Mutating a Minibinder Against a DUF4143 Domain-Containing Protein

The starting design is an 89-residue minibinder that lies against its target, a DUF4143 domain-containing protein from Methanomicrobia, with two helices and a strand. Every structure and binding effect described here is computed, not measured.

Target sequence: MDTGLRNVVSFKFSEDIGRAIENLVFIELKRRSSQTEIYYWKNRGEVDFVIKNGMKVEELIQVCYSINEETEKREVRALVAALDEFGLVEGLIITDDIEREEEIGGRRIVFMPLWKWLLEAP

Starting design: SSIDDLTEEDIEALKAKLEEMLDEMIEIMEEAAEEDDDDDDGPEFVMEYYDADNGELIKLVMPPAQIYLMEEVVDRAIESLREYLRRRR

This is the structural model for those sequences.
């Protein structure tokens, strides 16, 4: 796209690409199961996806496509808080290309590239 | 699916999946545009406010409309997989 609107779009590009990735993740979650309900959790931090199956919260997912030290700390802190709130021991962070696992206070935090998460069977 | 066994066929499978998802999102966005009334509205999200002491739980129903960025996301995901495969060679 190369129009007179490009300058306005460029300023919003980094925020909008994050939202676009969240939209992709949302659609994939609905494709994996029509019975799940998907929520956004807001507290002092935020968690992008809370996956509820019936009455149970089963999964917490963050989307942090560009990871640096500051964003990683913020996203992990929020995810751990939500894991405590919902009584879960493992949370997922979807990334651009970072793949690793960390343990924080008995909580397992899995970092997984978007392509890998998309290729996993539902 | 074993990631260690990824091949060019897996890249094509990822492409096909992403193209189907993009087509689906475009269809949703085109239907939503007919109900056009809005900034934060339309079929993007339905909020069910869940006021707990330490958080809000907001139900999500529909994705927001950002079609031109979805193609960029698709391209980036495919390229990320290609880079991963190159590093393993």
């Amino acid at each position: 796209m190369d129009t007179g609107l490009r300058n306005v779009v460029s300023f919003k590009f980094s925020e909008d690409i994050g939202r676009a990735i969240e939209n992709l993740v949302f659609i994939e979650l609905k494709r994996r199961s029509s019975q799940t309900e998907i929520y956004y959790w807001k507290n002092r931090g935020e968690v992008d996806f809370v996956i509820k199956n019936g009455m149970k919260v089963e999964e917490l997912i963050q989307v942090c496509y560009s990871i640096n030290e500051e964003t990683e700390k913020r996203e992990v802190r929020a995810l751990v808080a939500a894991l405590d709130e919902f009584g879960l021991v493992e949370g997922l962070i979807i990334t651009d290309d970072i793949e690793r696992e960390e343990e924080i206070g008995g909580r397992r935090i899995v970092f997984m590239p978007l392509w890998k998460w998309l290729l996993e069977a539902p | 699916s074993s990631i260690d066994d990824l091949t060019e066929e897996d890249i094509e499978a990822l492409k096909a999946k992403l193209e189907e998802m993009l087509d689906e999102m475009i269809e949703i966005m085109e239907e939503a545009a007919e109900e056009d009334d809005d900034d934060d509205d339309g079929p993007e999200f339905v909020m069910e406010y869940y006021d707990a002491d330490n958080g809000e739980l907001i139900k999500l129903v529909m994705p927001p409309a950002q079609i031109y960025l979805m193609e960029e996301v698709v391209d980036r995901a495919i390229e990320s997989l290609r880079e991963y495969l190159r590093r393993r060679r």

The binder's second strand pairs with the target's, its Glu56, Ile58 and Leu60 forming backbone hydrogen bonds to target Lys42, Tyr40 and Ile38. Its helices cover a largely hydrophobic surface that includes target Leu24, Ile27, Trp115 and Leu118, with salt bridges to target Glu28, Arg31 and Asp96. Each step mutates the baseline, the best binder so far, and is compared with it.

Step 1. Mutating methionine 25 to aspartate, leucine 57 to valine and leucine 81 to valine is predicted to impair binding severely. Binder Met25 touches target Asn23 and Ile27, Leu57 rests on target Tyr39, Trp41 and Val50, and Leu81 meets target Trp115. The variant cannot be placed reliably. Putting a charge beside Ile27 while shortening two hydrophobic side chains is plausibly costly.

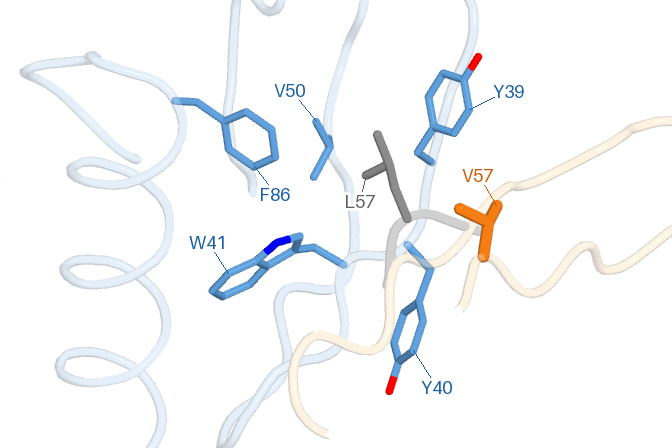
Leucine 57 to valine, laid onto the earlier pose near target Tyr39, Trp41 and Val50, with the old side chain gray, the new one orange and target residues blue. Here and below, any dashes link polar atoms that lie close in one sampled model; the description keeps to bonds found in a majority of the models.

Step 2. With glutamate 24 to threonine, proline 64 to serine and glutamate 72 to asparagine, the design is predicted to bind more weakly. Its position becomes uncertain. Threonine cannot replace the salt bridge to target Arg31, serine loosens the backbone that hydrogen-bonds to target Asn23, and asparagine has less reach toward target Phe13 and Ile17. Any of these could matter.

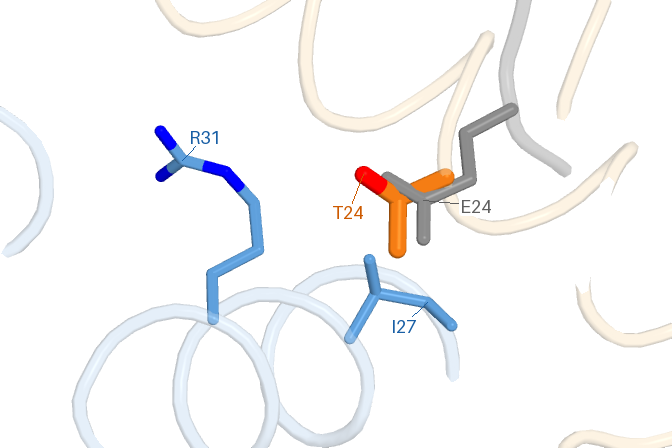
Glutamate 24 to threonine, with target Ile27 and Arg31.

Step 3. Methionine 25 to threonine, glycine 55 to proline and isoleucine 58 to proline are together disfavored by the calculation. No dependable pose emerges. Proline lacks an amide hydrogen and suits a paired strand poorly, so it probably disrupts the backbone bonding of binder position 58 to target Tyr40. Threonine also offers target Ile27 less hydrophobic surface than methionine.

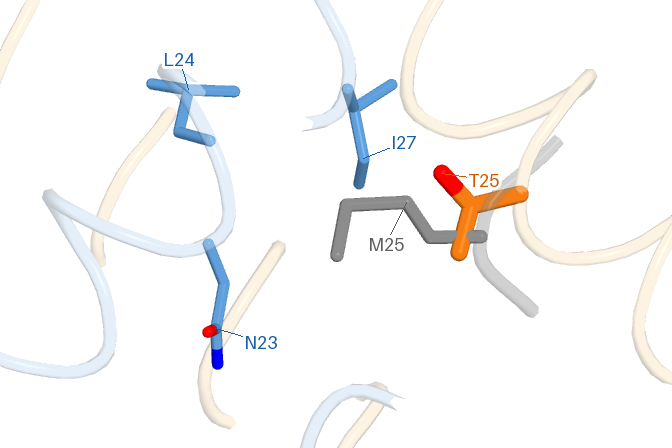
Methionine 25 to threonine, with target Asn23, Leu24 and Ile27.

Step 4. Lysine 59 to methionine and glutamine 66 to glycine leave predicted binding about the same, so the baseline stays. Methionine keeps the contact with target Tyr39 but forfeits the salt bridge to target Glu37, while binder Gln66 only grazes target Asp16 to begin with. The bridge may be dispensable, or offset by a new hydrogen bond from binder Arg76 to target Tyr65.

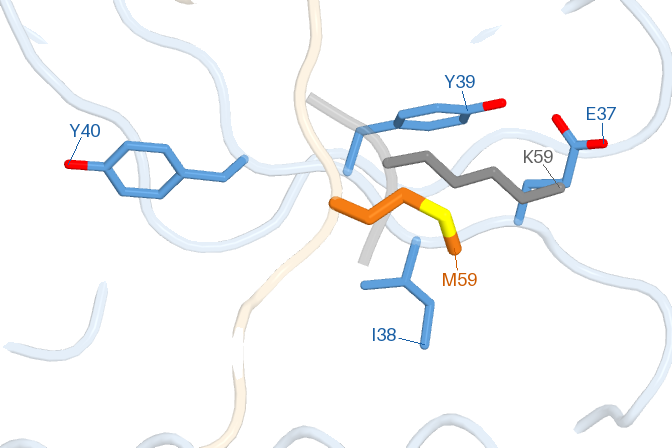
Lysine 59 to methionine, with target Glu37 and Tyr39.

Step 5. Changing glutamate 20 to glutamine and leucine 57 to serine is predicted to impair binding. Neutral glutamine gives up the salt bridge to target Arg31, and small, polar serine leaves the patch of target Tyr39, Trp41 and Val50. The binder shifts and loses backbone hydrogen bonds to target Lys42 and Asn43, suggesting that Leu57 helps seat the strand.

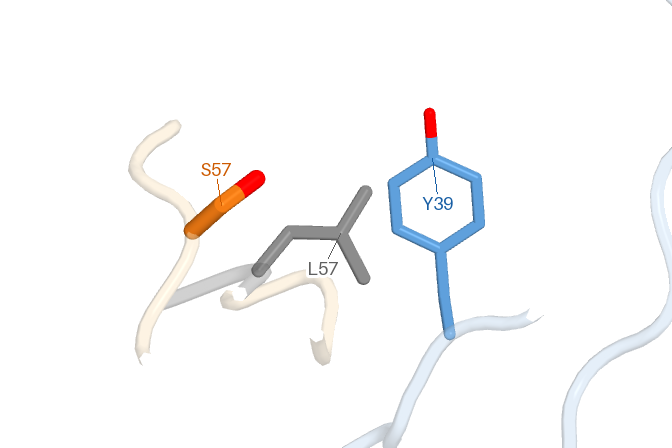
Leucine 57 to serine near target Tyr39, with the old binder laid onto the new pose.

Step 6. After methionine 62 to valine, valine 73 to methionine and arginine 76 to isoleucine, the design is predicted to bind far more weakly. The model finds no trustworthy arrangement. Binder Met62 has little contact to lose, but Val73 nestles against target Ile17, Ala20 and Ile21, where methionine may be too long. Isoleucine cannot reproduce the arginine's salt bridge to target Asp96.

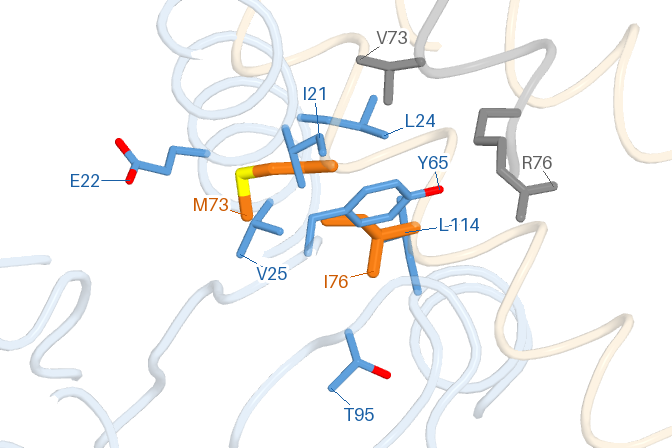
Valine 73 to methionine and arginine 76 to isoleucine, laid onto the earlier pose near target Ile21, Leu24 and Tyr65.

Step 7. The combination of proline 63 to valine, tyrosine 68 to phenylalanine and leucine 81 to phenylalanine is disfavored by the calculation. Binder Phe81 reaches target Leu119 as well as Trp115, but Val63 loses the proline's contacts with target Asn23 and Phe26, and position 68 stays peripheral. The pose shifts, and the added aromatic contact apparently does not compensate.

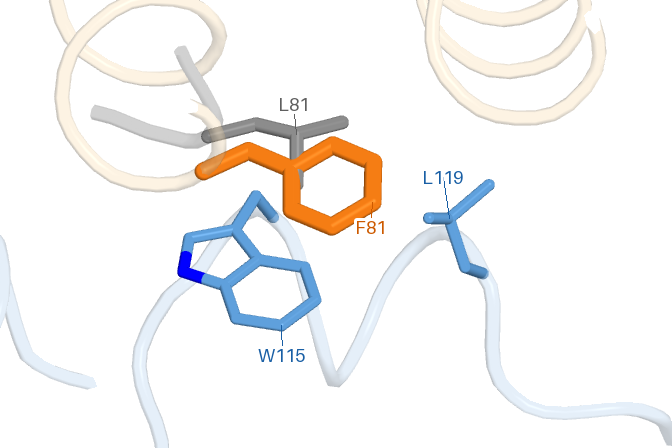
Leucine 81 to phenylalanine, with target Trp115 and Leu119.

Step 8. Glutamine 66 to asparagine and alanine 77 to threonine are predicted to improve binding, and this design becomes the baseline. Where the alanine only brushes the target, threonine sits against its Leu114 and Trp115, perhaps filling a small gap. Binder Asn66 makes no lasting contact. A likely repulsion between binder Glu83 and target Asp97 also disappears, so the gain may have several sources.

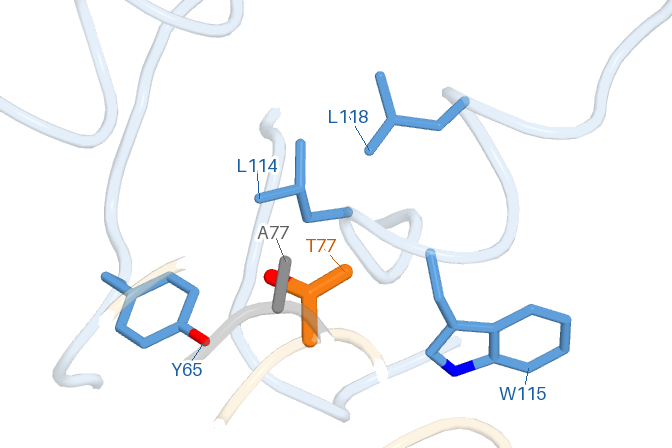
Alanine 77 to threonine, with target Tyr65, Leu114, Trp115 and Leu118.

Step 9. Lysine 17 to valine, paired with alanine 65 to arginine, is predicted to impair binding greatly. The variant has no well-defined placement. Valine can make neither the lysine's salt bridge to target Glu28 nor its hydrogen bond to the backbone of target Leu118. Arginine may also be too bulky where the alanine meets target Asn23.

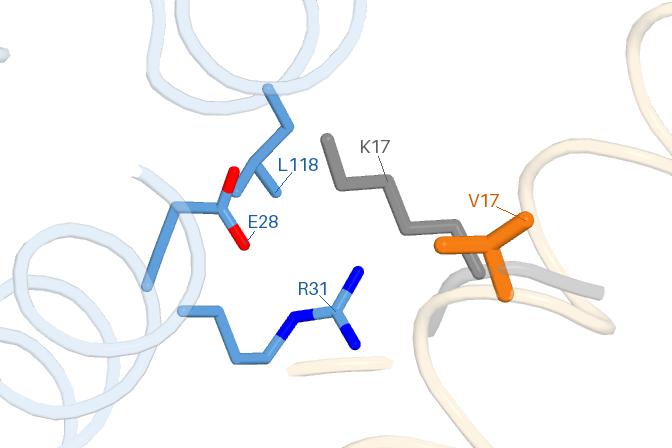
Lysine 17 to valine, with target Glu28, Arg31 and Leu118.

Step 10. With isoleucine 3 to leucine, aspartate 51 to glutamine and leucine 81 to alanine, the design is predicted to bind more tightly, and all three are carried forward. Binder Leu3 adds target Leu119 and Glu120 to its contact with Lys116, Ala81 trades target Trp115 for Leu119, and position 51 remains off the interface. The pose shifts: binder Ile11 reaches target Trp115 and Asp4 pairs with target Lys116, while binder Lys17 releases target Glu28 and Leu118. The smaller alanine may make room for this, though no mutation is tested alone.

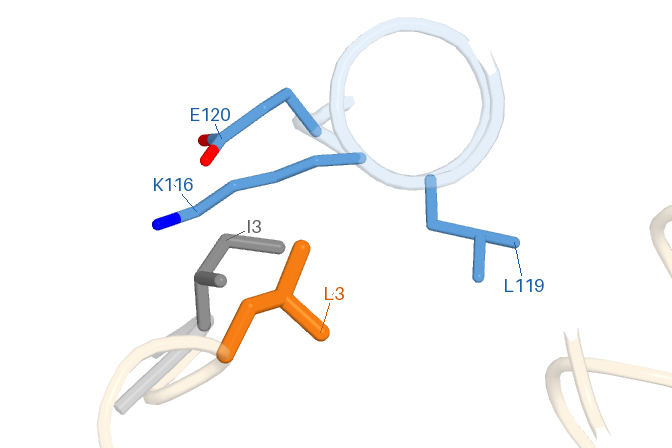
Isoleucine 3 to leucine, with target Lys116, Leu119 and Glu120.

Step 11. The calculation disfavors glutamate 56 to aspartate combined with serine 80 to arginine. Aspartate keeps the backbone bond to target Lys42 but no longer leans against it. Arginine, unlike the serine, forms salt bridges to target Asp96 and Asp97. However, the binder shifts, regaining older contacts while its Ile11 and Asp4 leave target Trp115 and Lys116, which may outweigh the new bridges.

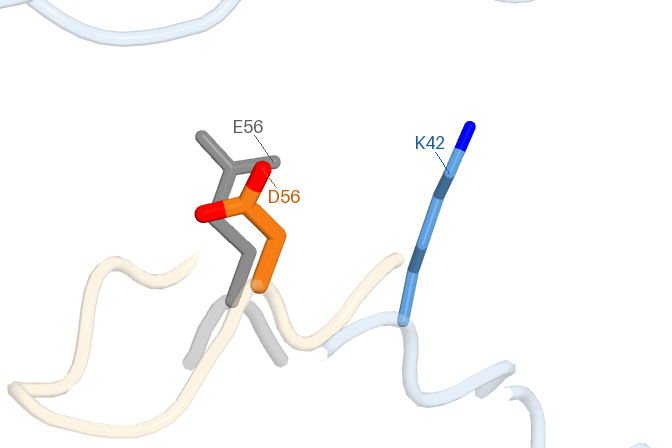
Glutamate 56 to aspartate, with target Lys42.

Step 12. Asparagine 54 to aspartate, methionine 62 to serine and aspartate 75 to glutamine yield a design predicted to bind more weakly. Binder Asp54 replaces a hydrogen bond to target Glu85 with a meeting of like charges. Ser62 largely abandons target Asn23, Phe26 and Ile27, and Gln75 drops a salt bridge to target Arg31. Each is a plausible cost, and the pose moves too.

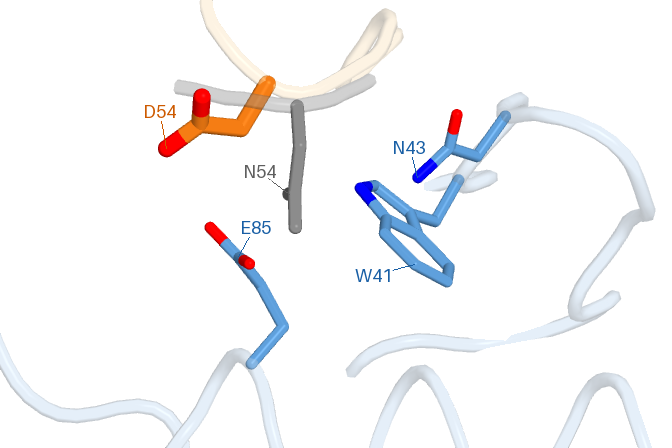
Asparagine 54 to aspartate, with target Trp41, Asn43 and Glu85.

Step 13. Serine 80 to arginine, this time with tyrosine 84 to histidine, is predicted to impair binding. Neither original residue holds the target steadily, whereas arginine bridges to its Asp96 and Asp97 and histidine touches its Trp115. Yet binder Ile11 and Lys15 come off that tryptophan. Both Arg80 variants shift, so a long side chain here may be incompatible with the baseline pose.

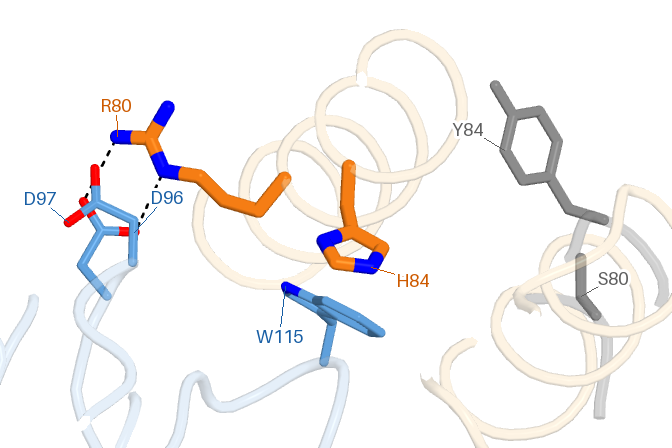
Serine 80 to arginine and tyrosine 84 to histidine near target Asp96, Asp97 and Trp115, with the old binder laid onto the new pose.

Step 14. Methionine 21 to leucine and isoleucine 58 to valine are jointly disfavored by the calculation. Binder Leu21 adds target Ile27 and Glu28 to its contact with Leu24, and Val58 retains both interactions with target Tyr40. These local contacts do not explain the result, but the binder shifts and its Ile11 and Lys15 again leave target Trp115.

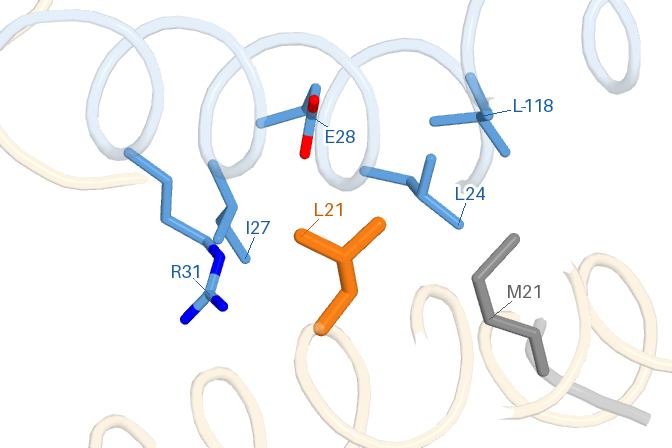
Methionine 21 to leucine near target Leu24, Ile27 and Glu28, with the old binder laid onto the new pose.

Step 15. Pairing methionine 21 to leucine with glutamate 56 to aspartate has little predicted effect, and neither is kept. Leucine preserves the contact with target Leu24, and aspartate the backbone bond to target Lys42. This tolerance points toward Arg80 in step 11 and Val58 in step 14 as the likelier causes of those losses.

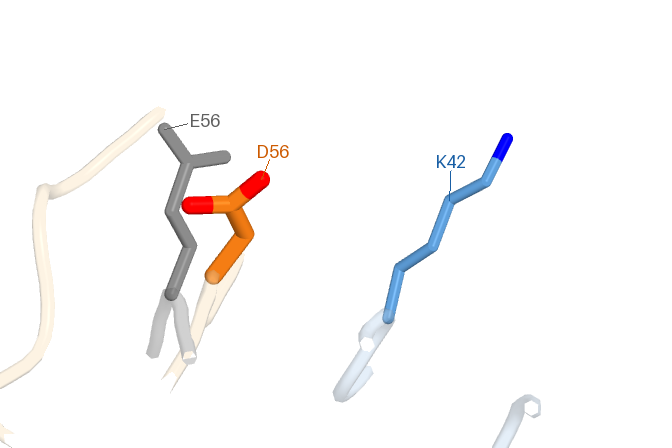
Glutamate 56 to aspartate, with target Lys42.

Step 16. A design carrying isoleucine 11 to serine and leucine 60 to isoleucine is predicted to bind more weakly. Serine scarcely reaches target Trp115, probably sacrificing useful hydrophobic burial. Binder Ile60 keeps the leucine's partners, including target Phe26, Tyr40 and Phe49, although the binder's second helix loses contacts with target Ile27 and Arg31.

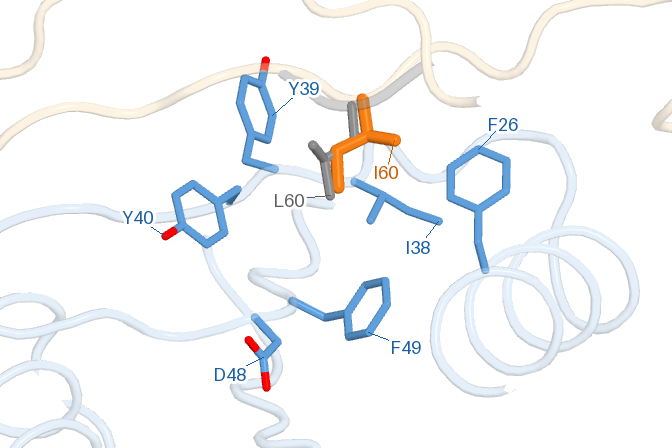
Leucine 60 to isoleucine, with target Phe26, Ile38, Tyr40 and Phe49.

Step 17. Isoleucine 11 to valine, lysine 15 to arginine and leucine 57 to phenylalanine are predicted to impair binding. In a shifted pose, binder positions 11 and 15 both lose target Trp115, and the salt bridge from position 15 to target Asp97 goes too. Phenylalanine keeps target Tyr39 and Trp41 but swaps Val50 for Phe86. Even conservative mutations appear able to unseat the first helix.

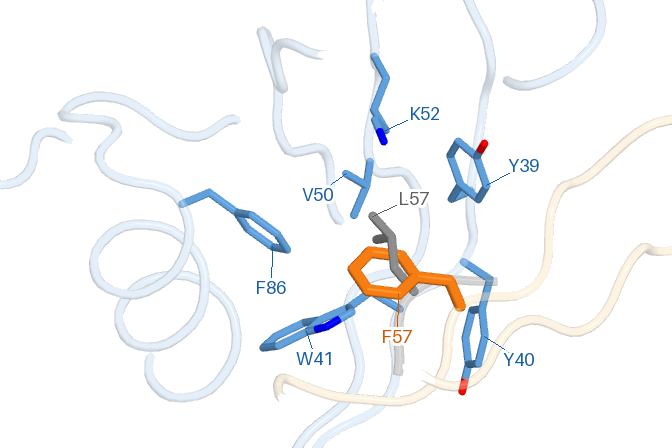
Leucine 57 to phenylalanine, with target Tyr39, Trp41, Val50 and Phe86.

Step 18. Glutamate 56 to aspartate with valine 61 to tyrosine is disfavored by the calculation. The backbone bond to target Lys42 survives, and tyrosine, like valine, only skims target Phe26. The binder's first helix slips from its contacts with target Leu114 and Trp115. Step 15 makes tyrosine the likelier cause, though its contacts do not show why.

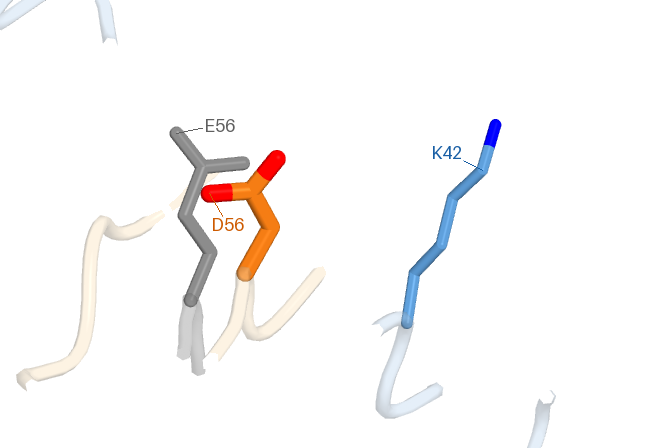
Glutamate 56 to aspartate, with target Lys42.

The best design overall comes from step 10, combining that step's Leu3, Gln51 and Ala81 with Asn66 and Thr77 from step 8. It has a confidently modelled interface and is predicted to bind far more tightly than the starting design.

Final design: SSLDDLTEEDIEALKAKLEEMLDEMIEIMEEAAEEDDDDDDGPEFVMEYYQADNGELIKLVMPPANIYLMEEVVDRTIESAREYLRRRR

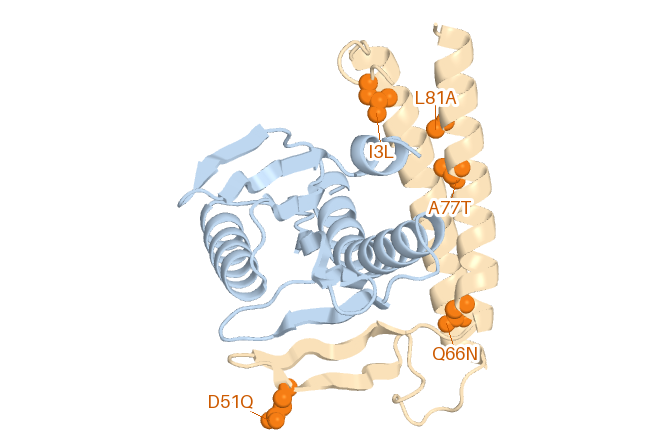
The whole final complex, with the target pale blue, the binder pale orange and side chains that differ from the start as orange spheres.

The predictions favor a binder that pairs a strand with target residues 38 to 42, keeping leucine at binder position 57 against target Tyr39, Trp41 and Val50, and hydrophobic residues at 58 and 60. They also favor enclosing target Trp115 with binder Ile11, Leu14, Lys15 and Leu18, with Leu3 and a small Ala81 beside target Leu119. Binder Met25, Met62 and Met70 supply hydrophobic cover around target Leu24 and Ile27. Complementary charges complete the modelled interface: binder Asp4 with target Lys116, Lys15 with target Asp97, and Asp75 with target Arg31.

Because the mutations come in groups, the cautions are inferences. The predictions argue against proline in the pairing strand, small polar residues at binder positions 11, 25, 57 and 62, an acid facing target Glu85, and arginine at binder position 80. In the later steps, new contacts do not compensate when the first helix loosens its hold on target Trp115.